Editing an antibody Fv against a DUF1579 protein

The starting design is an antibody Fv that sits across the beta strands and adjoining loops of a DUF1579 domain-containing protein from Methylobacterium. All structures and outcomes here are computed, with nothing measured experimentally.

Target: MSSIRERLQGRWRITETGTWDSDDLDLVEPAFIAFEPNGAGEFRFVAVVAGLDCAYSQTDVGFRFQGSDEGDEVFGEGWAEADGADTIHGEIAFWNGDETTFKARRWPRS

Starting design: VH: QITLKESGPTLVKPTQTLTLTCSFSGFSLANPGVPVGWIRQPPGKALEWLALIKGFGLESHTTSLKTRLTISKDTSKNQVVLTMTNMDPVDTATYYCARRAPVVDNDHRYYDIWGQGTTVTVSS VL: ELVLTQPPSVSAAPGQKVTISCSGSSSNIGKYGVSWYQQLPGTAPKLLIYDNNKRPSGIPDRFSGSKSGTSATLGITGLQTGDEADYYCGTWDDNRSVIVFGGGTELTVL

Predicted complex (target, then binder):
């Protein structure tokens, strides 16, 4: 059996959020969230760029993030879990109380 | 069988600091994505949200009480702690902790499990 | 000022039906699912309805919920004396970034 850490590793194309429509989501670049070895990661959507510090449970990944929105500091937390082999869903919560759900599909580089 | 139980003093004097603990059974607070909130109810009055803490400690507080409230989480003890400074007789209420249900989509947020509540009287 | 408005009280005889309204706005009920909580005398609130119209396990189908526009309605049929309680609506509010509650409705079964 692959661990949840192994199943969630890699890059995931964010296809929707509860807060931003698809045109806004990809404002700067195609939105994504990536989970890296050693508990690191990143996400990008709209103009937000953030690095992740991840922790894995048996069924999901949780993370803290810190980054920038056009030069302004942003931070918060989030989580993701698998919906199947190639999709995940989760939530991102910001320091100011804003929350959004998100869905993503596996987005490998080849 | 997930249960929450509030504990703490039932009587405090004005100006004292109240500390309440919410203990979880049947669910681990080490799991991310599950916020825990505190809601109070003065005798004969409506529910009033106080504070909420998320999986990694991101906090929010009702604006009117922000400078008086601290909320923290101890995953090793499976507990959430609310601290409220400078208590006043108007703070007499039953205090509840409640779990916010895991979110499936952006449209649905609600408290699915509540503690039994603990009544705190603030009196000299 | 209350974000969600409920009538302070309602009453009906055993066996009859009653409805309890919850009025909000486009920033809350108009966008987000409504939950209802039952608080029996001397007890904690209990989830009665979630996602507008869904019942948790153990809640009988004589309790129902609906939403239209910026208003939600709890319906109770076949009233029993054990239904005497306070009923609260709740939903997410964008302006406050939190779940807000209505002021509560006291149901009396005469």
């Amino acid at each position: 059996m692959s661990s949840i850490r192994e199943r969630l590793q890699g890059r995931w194309r964010i296809t929707e959020t509860g807060t931003w429509d698809s045109d806004d989501l990809d404002l700067v670049e195609p939105a994504f969230i990536a989970f890296e070895p050693n508990g690191a990661g990143e996400f990008r959507f709209v103009a937000v760029v953030a690095g992740l510090d991840c922790a894995y449970s048996q069924t999901d990944v949780g993370f803290r993030f810190q980054g920038s929105d056009e030069g302004d500091e942003v931070f918060g937390e989030g989580w993701a879990e698998a919906d199947g082999a190639d999709t995940i869903h989760g939530e991102i919560a910001f320091w100011n109380g804003d929350e959004t759900t998100f869905k993503a599909r596996r987005w490998p580089r080849s | 069988q997930i249960t929450l139980k509030e504990s703490g003093p039932t009587l405090v004097k004005p100006t004292q600091t109240l500390t309440l603990t919410c203990s979880f059974s049947g669910f681990s607070l080490a799991n991310p994505g599950v916020p825990v909130g505190w809601i109070r109810q003065p005798p004969g009055k409506a529910l009033e949200w106080l504070a909420l803490i998320k999986g990694f400690g991101l906090e929010s507080h009702t604006t009117s009480l922000k400078t008086r409230l601290t909320i923290s989480k101890d995953t090793s003890k499976n507990q959430v702690v609310l601290t409220m400074t400078n208590m006043d007789p108007v703070d007499t209420a039953t205090y509840y902790c409640a779990r916010r249900a895991p979110v499936v989509d952006n449209d649905h947020r609600y408290y699915d499990i509540w503690g039994q509540g603990t009544t705190v009287t603030v009196s000299s | 000022e209350l974000v969600l408005t409920q009538p302070p009280s309602v009453s009906a005889a055993p066996g009859q039906k009653v409805t309890i309204s919850c009025s909000g706005s486009s920033s809350n009920i108009g966008k987000y699912g409504v939950s209802w909580y039952q608080q029996l005398p001397g007890t904690a609130p209990k989830l009665l309805i979630y996602d507008n119209n869904k019942r948790p396990s153990g809640i009988p189908d004589r309790f129902s919920g609906s939403k239209s526009g910026t208003s939600a309605t709890l319906g109770i049929t076949g009233l029993q004396t054990g239904d005497e309680a306070d009923y609260y609506c709740g939903t997410w509010d964008d302006n406050r970034s939190v779940i807000v509650f209505g002021g509560g409705t006291e149901l009396t079964v005469l």

Numbering is sequential along each chain, not an antibody scheme. CDR-H1 lies by target Asp60 and Trp79, while the CDR-H2 backbone hydrogen bonds to target Arg64 and Glu77. CDR-H3 meets target Glu91, Glu99 and Thr101, and CDR-L3 touches target Gly97 through Glu99. Each design is compared with its parent, the best design so far.

With heavy-chain Phe56Glu + Arg100Tyr, binding is predicted to be far poorer. In the parent, the CDR-H2 phenylalanine rests against target Ala55, Gly62, Phe63, Arg64 and Glu77, and the CDR-H3 arginine forms salt bridges with target Glu91 and Glu99. The variant has no reliable placement. Adding an acid beside a glutamate and removing a positive charge could both hurt.

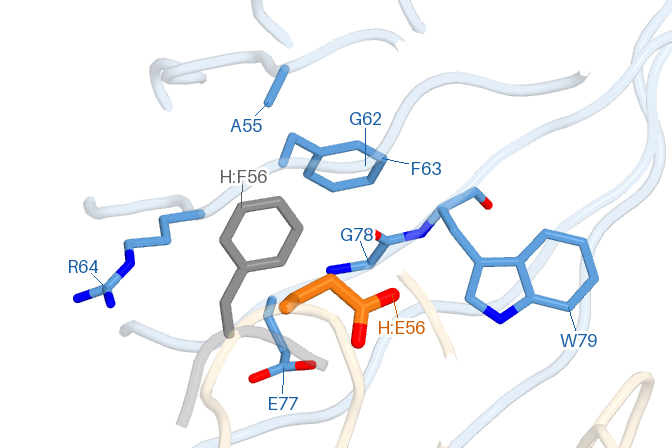
Heavy-chain Phe56Glu, overlaid on the parent's pose near target Arg64 and Glu77, with the old side chain gray, the new one orange and the target blue. In every panel, a dashed line is a polar contact in that particular model; some don't hold up in repeat predictions, and the text doesn't count them.

Heavy-chain Gly33Asn + Arg109Tyr with light-chain Trp92Pro + Ser97Asp adds up to a large predicted setback. The parent's glycine grazes target Trp79, its arginine pairs with target Glu91 and Glu99, its tryptophan leans on the latter, and its serine hydrogen bonds to target Asp98. No trustworthy complex emerges. Making the binder more negative opposite three acids is a plausible cause, though proline could also distort CDR-L3.

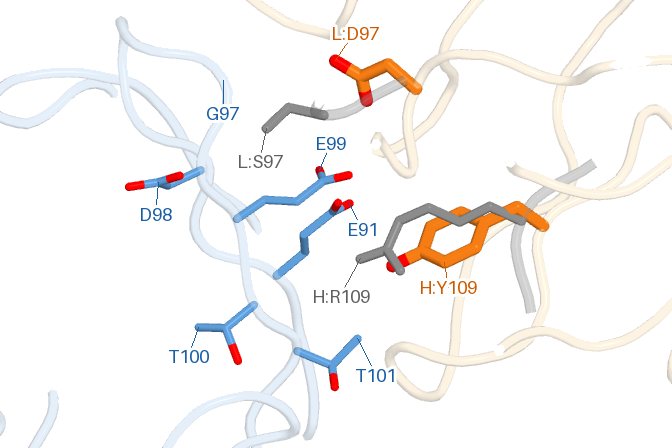
Heavy-chain Arg109Tyr and light-chain Ser97Asp near target Glu91, Asp98 and Glu99.

Modeling suggests that heavy-chain Arg109Tyr alone loses a great deal of affinity. The binding geometry is again uncertain, but this time the edit is isolated. Neutral tyrosine cannot replace the salt bridges to target Glu91 and Glu99, which suggests that charge matters at this CDR-H3 position.

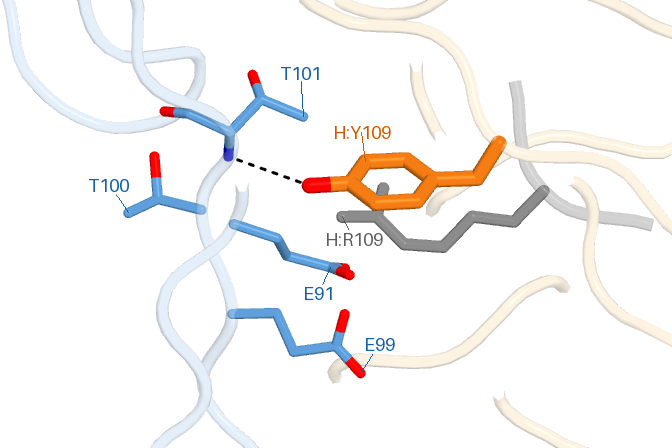
Heavy-chain Arg109Tyr beside target Glu91 and Glu99.

Following heavy-chain Asn106Tyr, the complex is predicted to be less stable. This CDR-H3 asparagine nestles against target Gly18 and Thr101 and hydrogen bonds to both backbones. The tyrosine cannot be placed with confidence, but a bulky ring probably struggles to reproduce the bonds of a small amide.

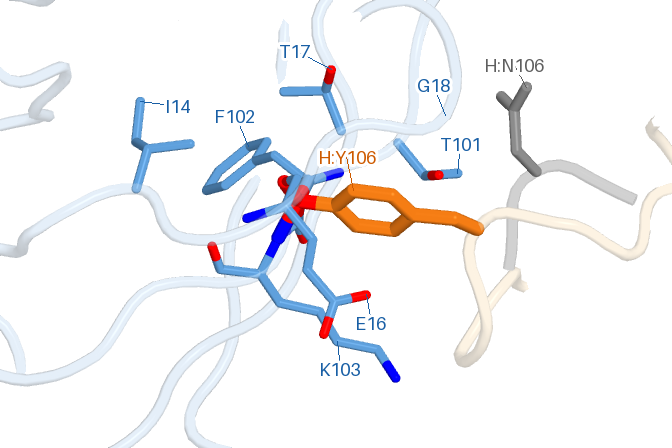
Heavy-chain Asn106Tyr near target Gly18 and Thr101.

The computed consequence of heavy-chain Gly55Gln + Val103Asp + Asn106Asp + Arg109Lys is a large loss in binding. In the parent, the glycine's backbone bonds to target Glu77 and the valine touches target Glu91. With no dependable structure, the reasons are guesses: two new acids approach an acidic surface, aspartate lacks asparagine's side-chain hydrogen bond donor, and lysine may span two glutamates less well than arginine.

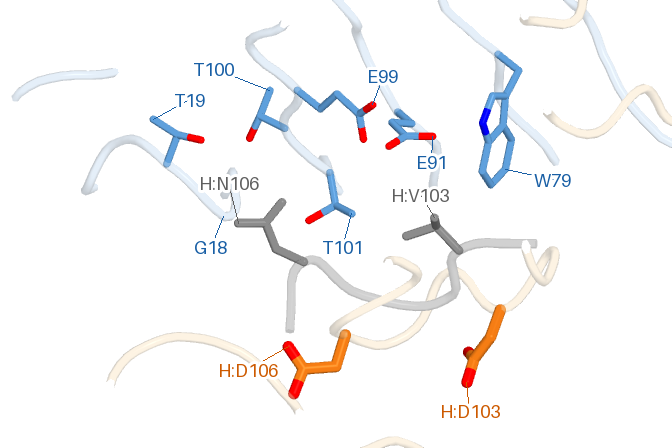
Heavy-chain Val103Asp + Asn106Asp, overlaid on the parent's pose near target Gly18, Glu91 and Thr101.

If heavy-chain Gly33His + Asn106Gln is made, binding is expected to be better. Where glycine only brushes target Trp79, the CDR-H1 histidine lies against that ring and hydrogen bonds to target Asp60. Glutamine keeps an amide in CDR-H3, still touching target Gly18 but now bonding only to target Thr101. Either edit could supply the gain, and both go forward in the new parent.

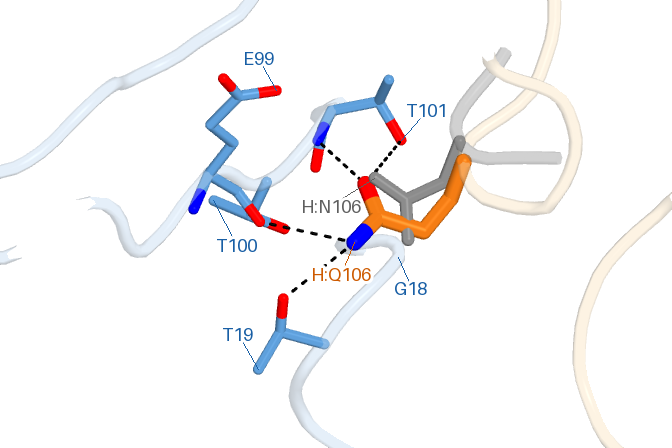
Heavy-chain Asn106Gln beside target Gly18 and Thr101.

The prediction for heavy-chain Arg100Leu is a large setback. Leucine removes the salt bridges to target Glu91 and Glu99, and the Fv no longer settles into a clear position. A hydrocarbon side chain presumably leaves those carboxylates poorly compensated, even with heavy-chain Arg109 still present.

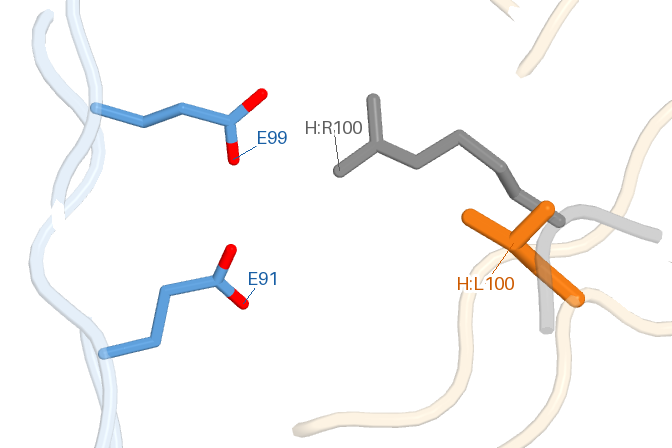
Heavy-chain Arg100Leu facing target Glu91 and Glu99.

Modeling indicates that heavy-chain His33Gly + Ala101Val + Val104Ile + Gln106Asn sharply reduces affinity. This undoes both accepted edits and enlarges two CDR-H3 residues that make no consistent target contact. The reversions may explain part of the loss, and extra bulk might disturb the loop, but there is no reliable complex to check.

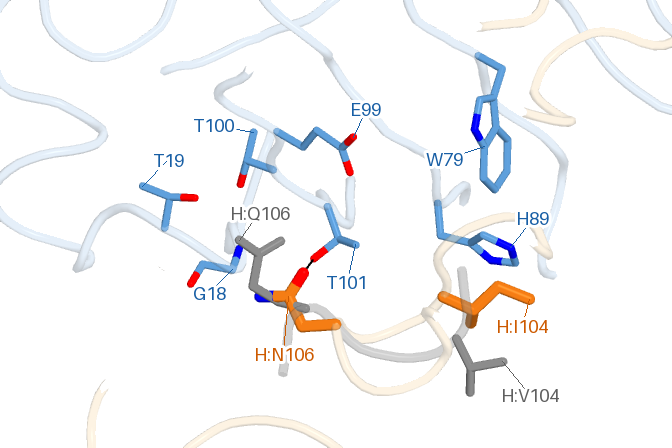
Heavy-chain Val104Ile + Gln106Asn near target Gly18, His89 and Thr101.

After heavy-chain Pro32Tyr, the modeled complex is far more stable. In this parent, the CDR-H1 proline only skims target Asp60 and Trp79. Tyrosine spreads over target Ala55, Tyr56, Ser57, Asp60 and Gly62, and the backbones of heavy-chain Tyr32 and His33 both gain bonds to target Asp60. Broader packing and a backbone NH, which proline lacks, probably outweigh the lost bond between heavy-chain Phe56 and target Arg64. This design becomes the parent.

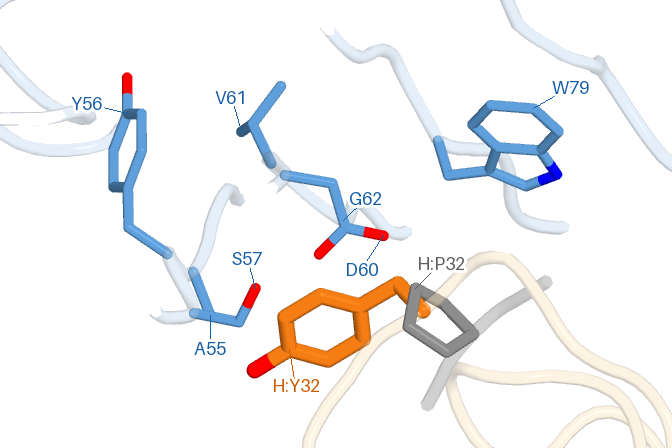
Heavy-chain Pro32Tyr with target Ala55, Tyr56, Ser57 and Asp60.

Heavy-chain Asn31Asp + Phe56Leu + Pro102Val with light-chain Trp92Arg brings a predicted gain in binding. The aspartate turns a marginal CDR-H1 contact into hydrogen bonds with target Ser57 and Thr59, despite the like charge of target Asp60 nearby. Leucine gives up target Ala55 but restores the backbone bond to target Arg64. Valine reaches target Glu91 where proline has no steady contact, and the light-chain arginine trades packing on target Glu99 for a bond to its backbone.

Nearby, heavy-chain Val104 picks up target His89 and Thr101 as heavy-chain Val103 loses its packing. No single edit can take the credit, and all four enter the parent.

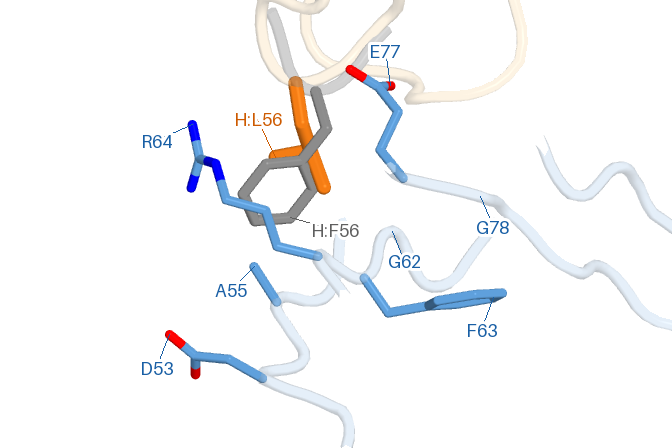
Heavy-chain Phe56Leu near target Ala55, Arg64 and Glu77.

With heavy-chain Asp31Glu + light-chain Arg92Ser, binding is expected to be poorer. The longer acid shifts from target Thr59 toward Gln58, and heavy-chain Tyr32 loses its packing against target Ala55, Tyr56 and Ser57. Serine, probably too short, loses the bond to target Glu99. Either change could be responsible, and new packing elsewhere does not appear to compensate.

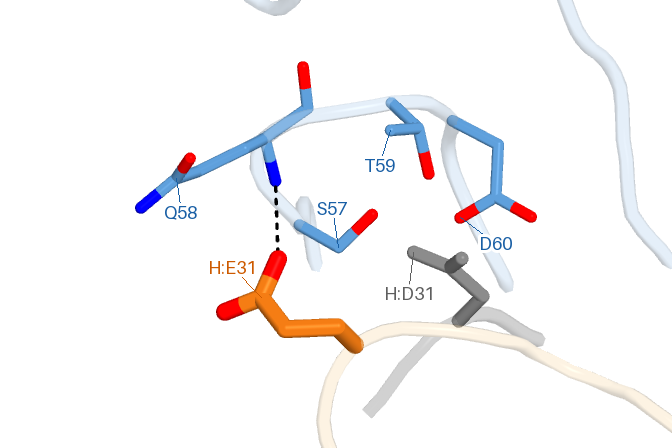
Heavy-chain Asp31Glu beside target Ser57, Gln58 and Thr59.

Heavy-chain Leu56Thr + Arg109Tyr amounts to a large computed setback. Threonine keeps the backbone bonds to target Arg64 and Glu77 and adds side-chain bonds to both, though it loses target Phe63. Tyrosine touches target Glu91 and Glu99 and hydrogen bonds to the former, but both salt bridges are gone. Since that edit is damaging alone in the starting design, lost charge is the likelier cause.

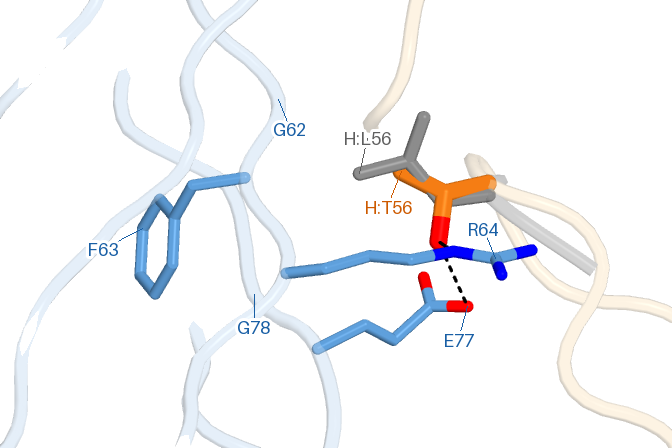
Heavy-chain Leu56Thr near target Phe63, Arg64 and Glu77.

Modeling suggests that heavy-chain Leu56Ala + light-chain Ser97Arg retains about the same affinity. Alanine sheds most of leucine's packing but keeps the backbone bonds to target Arg64 and Glu77. Where serine touches only target Gly97, arginine also reaches target Asn96 and forms a salt bridge with target Asp98. The effects may cancel, or both may be small. The parent stays.

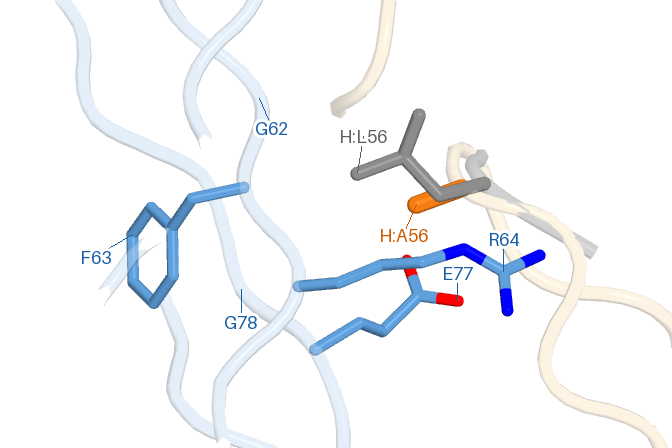
Heavy-chain Leu56Ala near target Gly62, Arg64 and Glu77.

Following heavy-chain Tyr32Phe + His33Gly + Leu56Phe + Val102Pro, the complex is predicted to be far less stable. The CDR-H1 phenylalanine keeps tyrosine's contacts, but glycine loses the side-chain contacts with target Asp60 and Trp79. The CDR-H2 phenylalanine drops the backbone bond to target Arg64, proline leaves target Glu91, and heavy-chain Asp105 loses its salt bridge with target Lys103. These losses may act together.

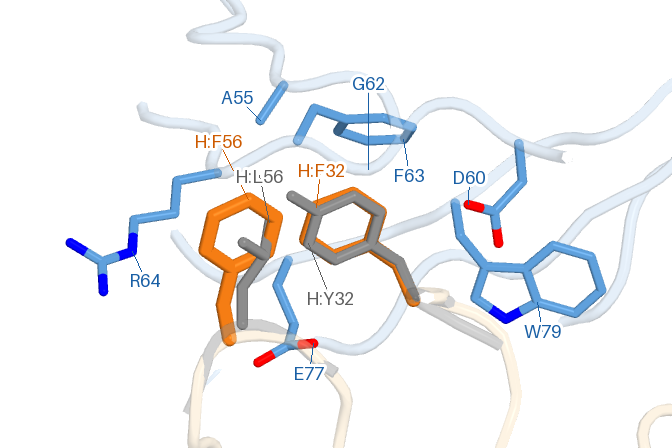
Heavy-chain Tyr32Phe + Leu56Phe with target Ala55, Asp60, Arg64 and Glu77.

Heavy-chain His33Gly alone makes essentially no difference to predicted binding. The side-chain bond to target Asp60 and the packing against target Trp79 disappear, while the backbone bond to that aspartate survives. Histidine therefore seems dispensable in this parent, and its removal alone cannot explain the previous loss. The parent is kept.

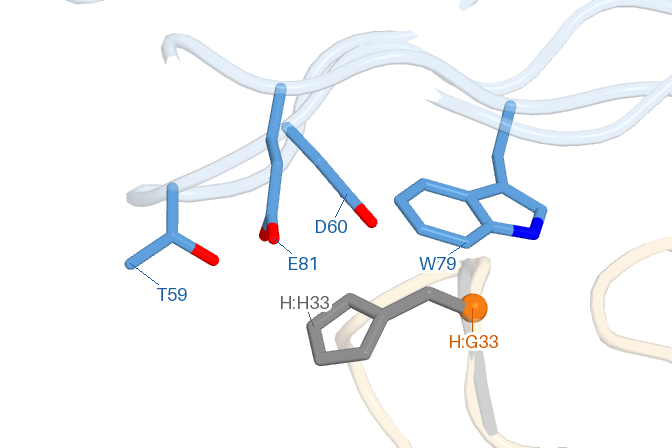
Heavy-chain His33Gly near target Asp60 and Trp79.

The best design overall carries heavy-chain Asn31Asp + Pro32Tyr + Gly33His + Phe56Leu + Pro102Val + Asn106Gln and light-chain Trp92Arg. It is predicted to bind far better than the start, with a confidently modeled interface.

Final design: VH: QITLKESGPTLVKPTQTLTLTCSFSGFSLADYHVPVGWIRQPPGKALEWLALIKGLGLESHTTSLKTRLTISKDTSKNQVVLTMTNMDPVDTATYYCARRAVVVDQDHRYYDIWGQGTTVTVSS VL: ELVLTQPPSVSAAPGQKVTISCSGSSSNIGKYGVSWYQQLPGTAPKLLIYDNNKRPSGIPDRFSGSKSGTSATLGITGLQTGDEADYYCGTRDDNRSVIVFGGGTELTVL

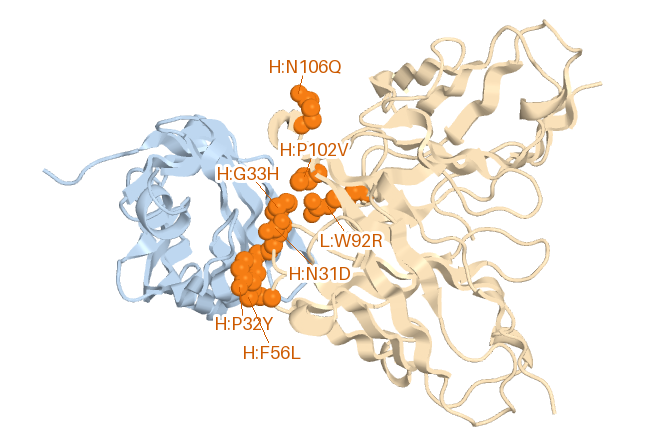
The whole final complex, with the target pale blue, the binder pale orange and side chains that differ from the start as orange spheres.

Against this target, the predictions favor arginines at heavy-chain 100 and 109, facing target Glu91 and Glu99, and an aromatic ring at heavy-chain 32, where tyrosine gives the only gain traced to a single edit. They also favor a CDR-H2 backbone bonded to target Arg64 and Glu77, with leucine at heavy-chain 56, although alanine is tolerated alongside light-chain Arg97.

Aspartate at heavy-chain 31, valine at 102, glutamine at 106 and arginine at light-chain 92 are favored only as parts of combinations, and heavy-chain 33 accepts histidine or glycine in the final background. The modeled losses argue against neutral replacements for either CDR-H3 arginine, against a bulky ring at heavy-chain 106 and, more tentatively, against new acids facing target Glu77, Glu91 or Asp98.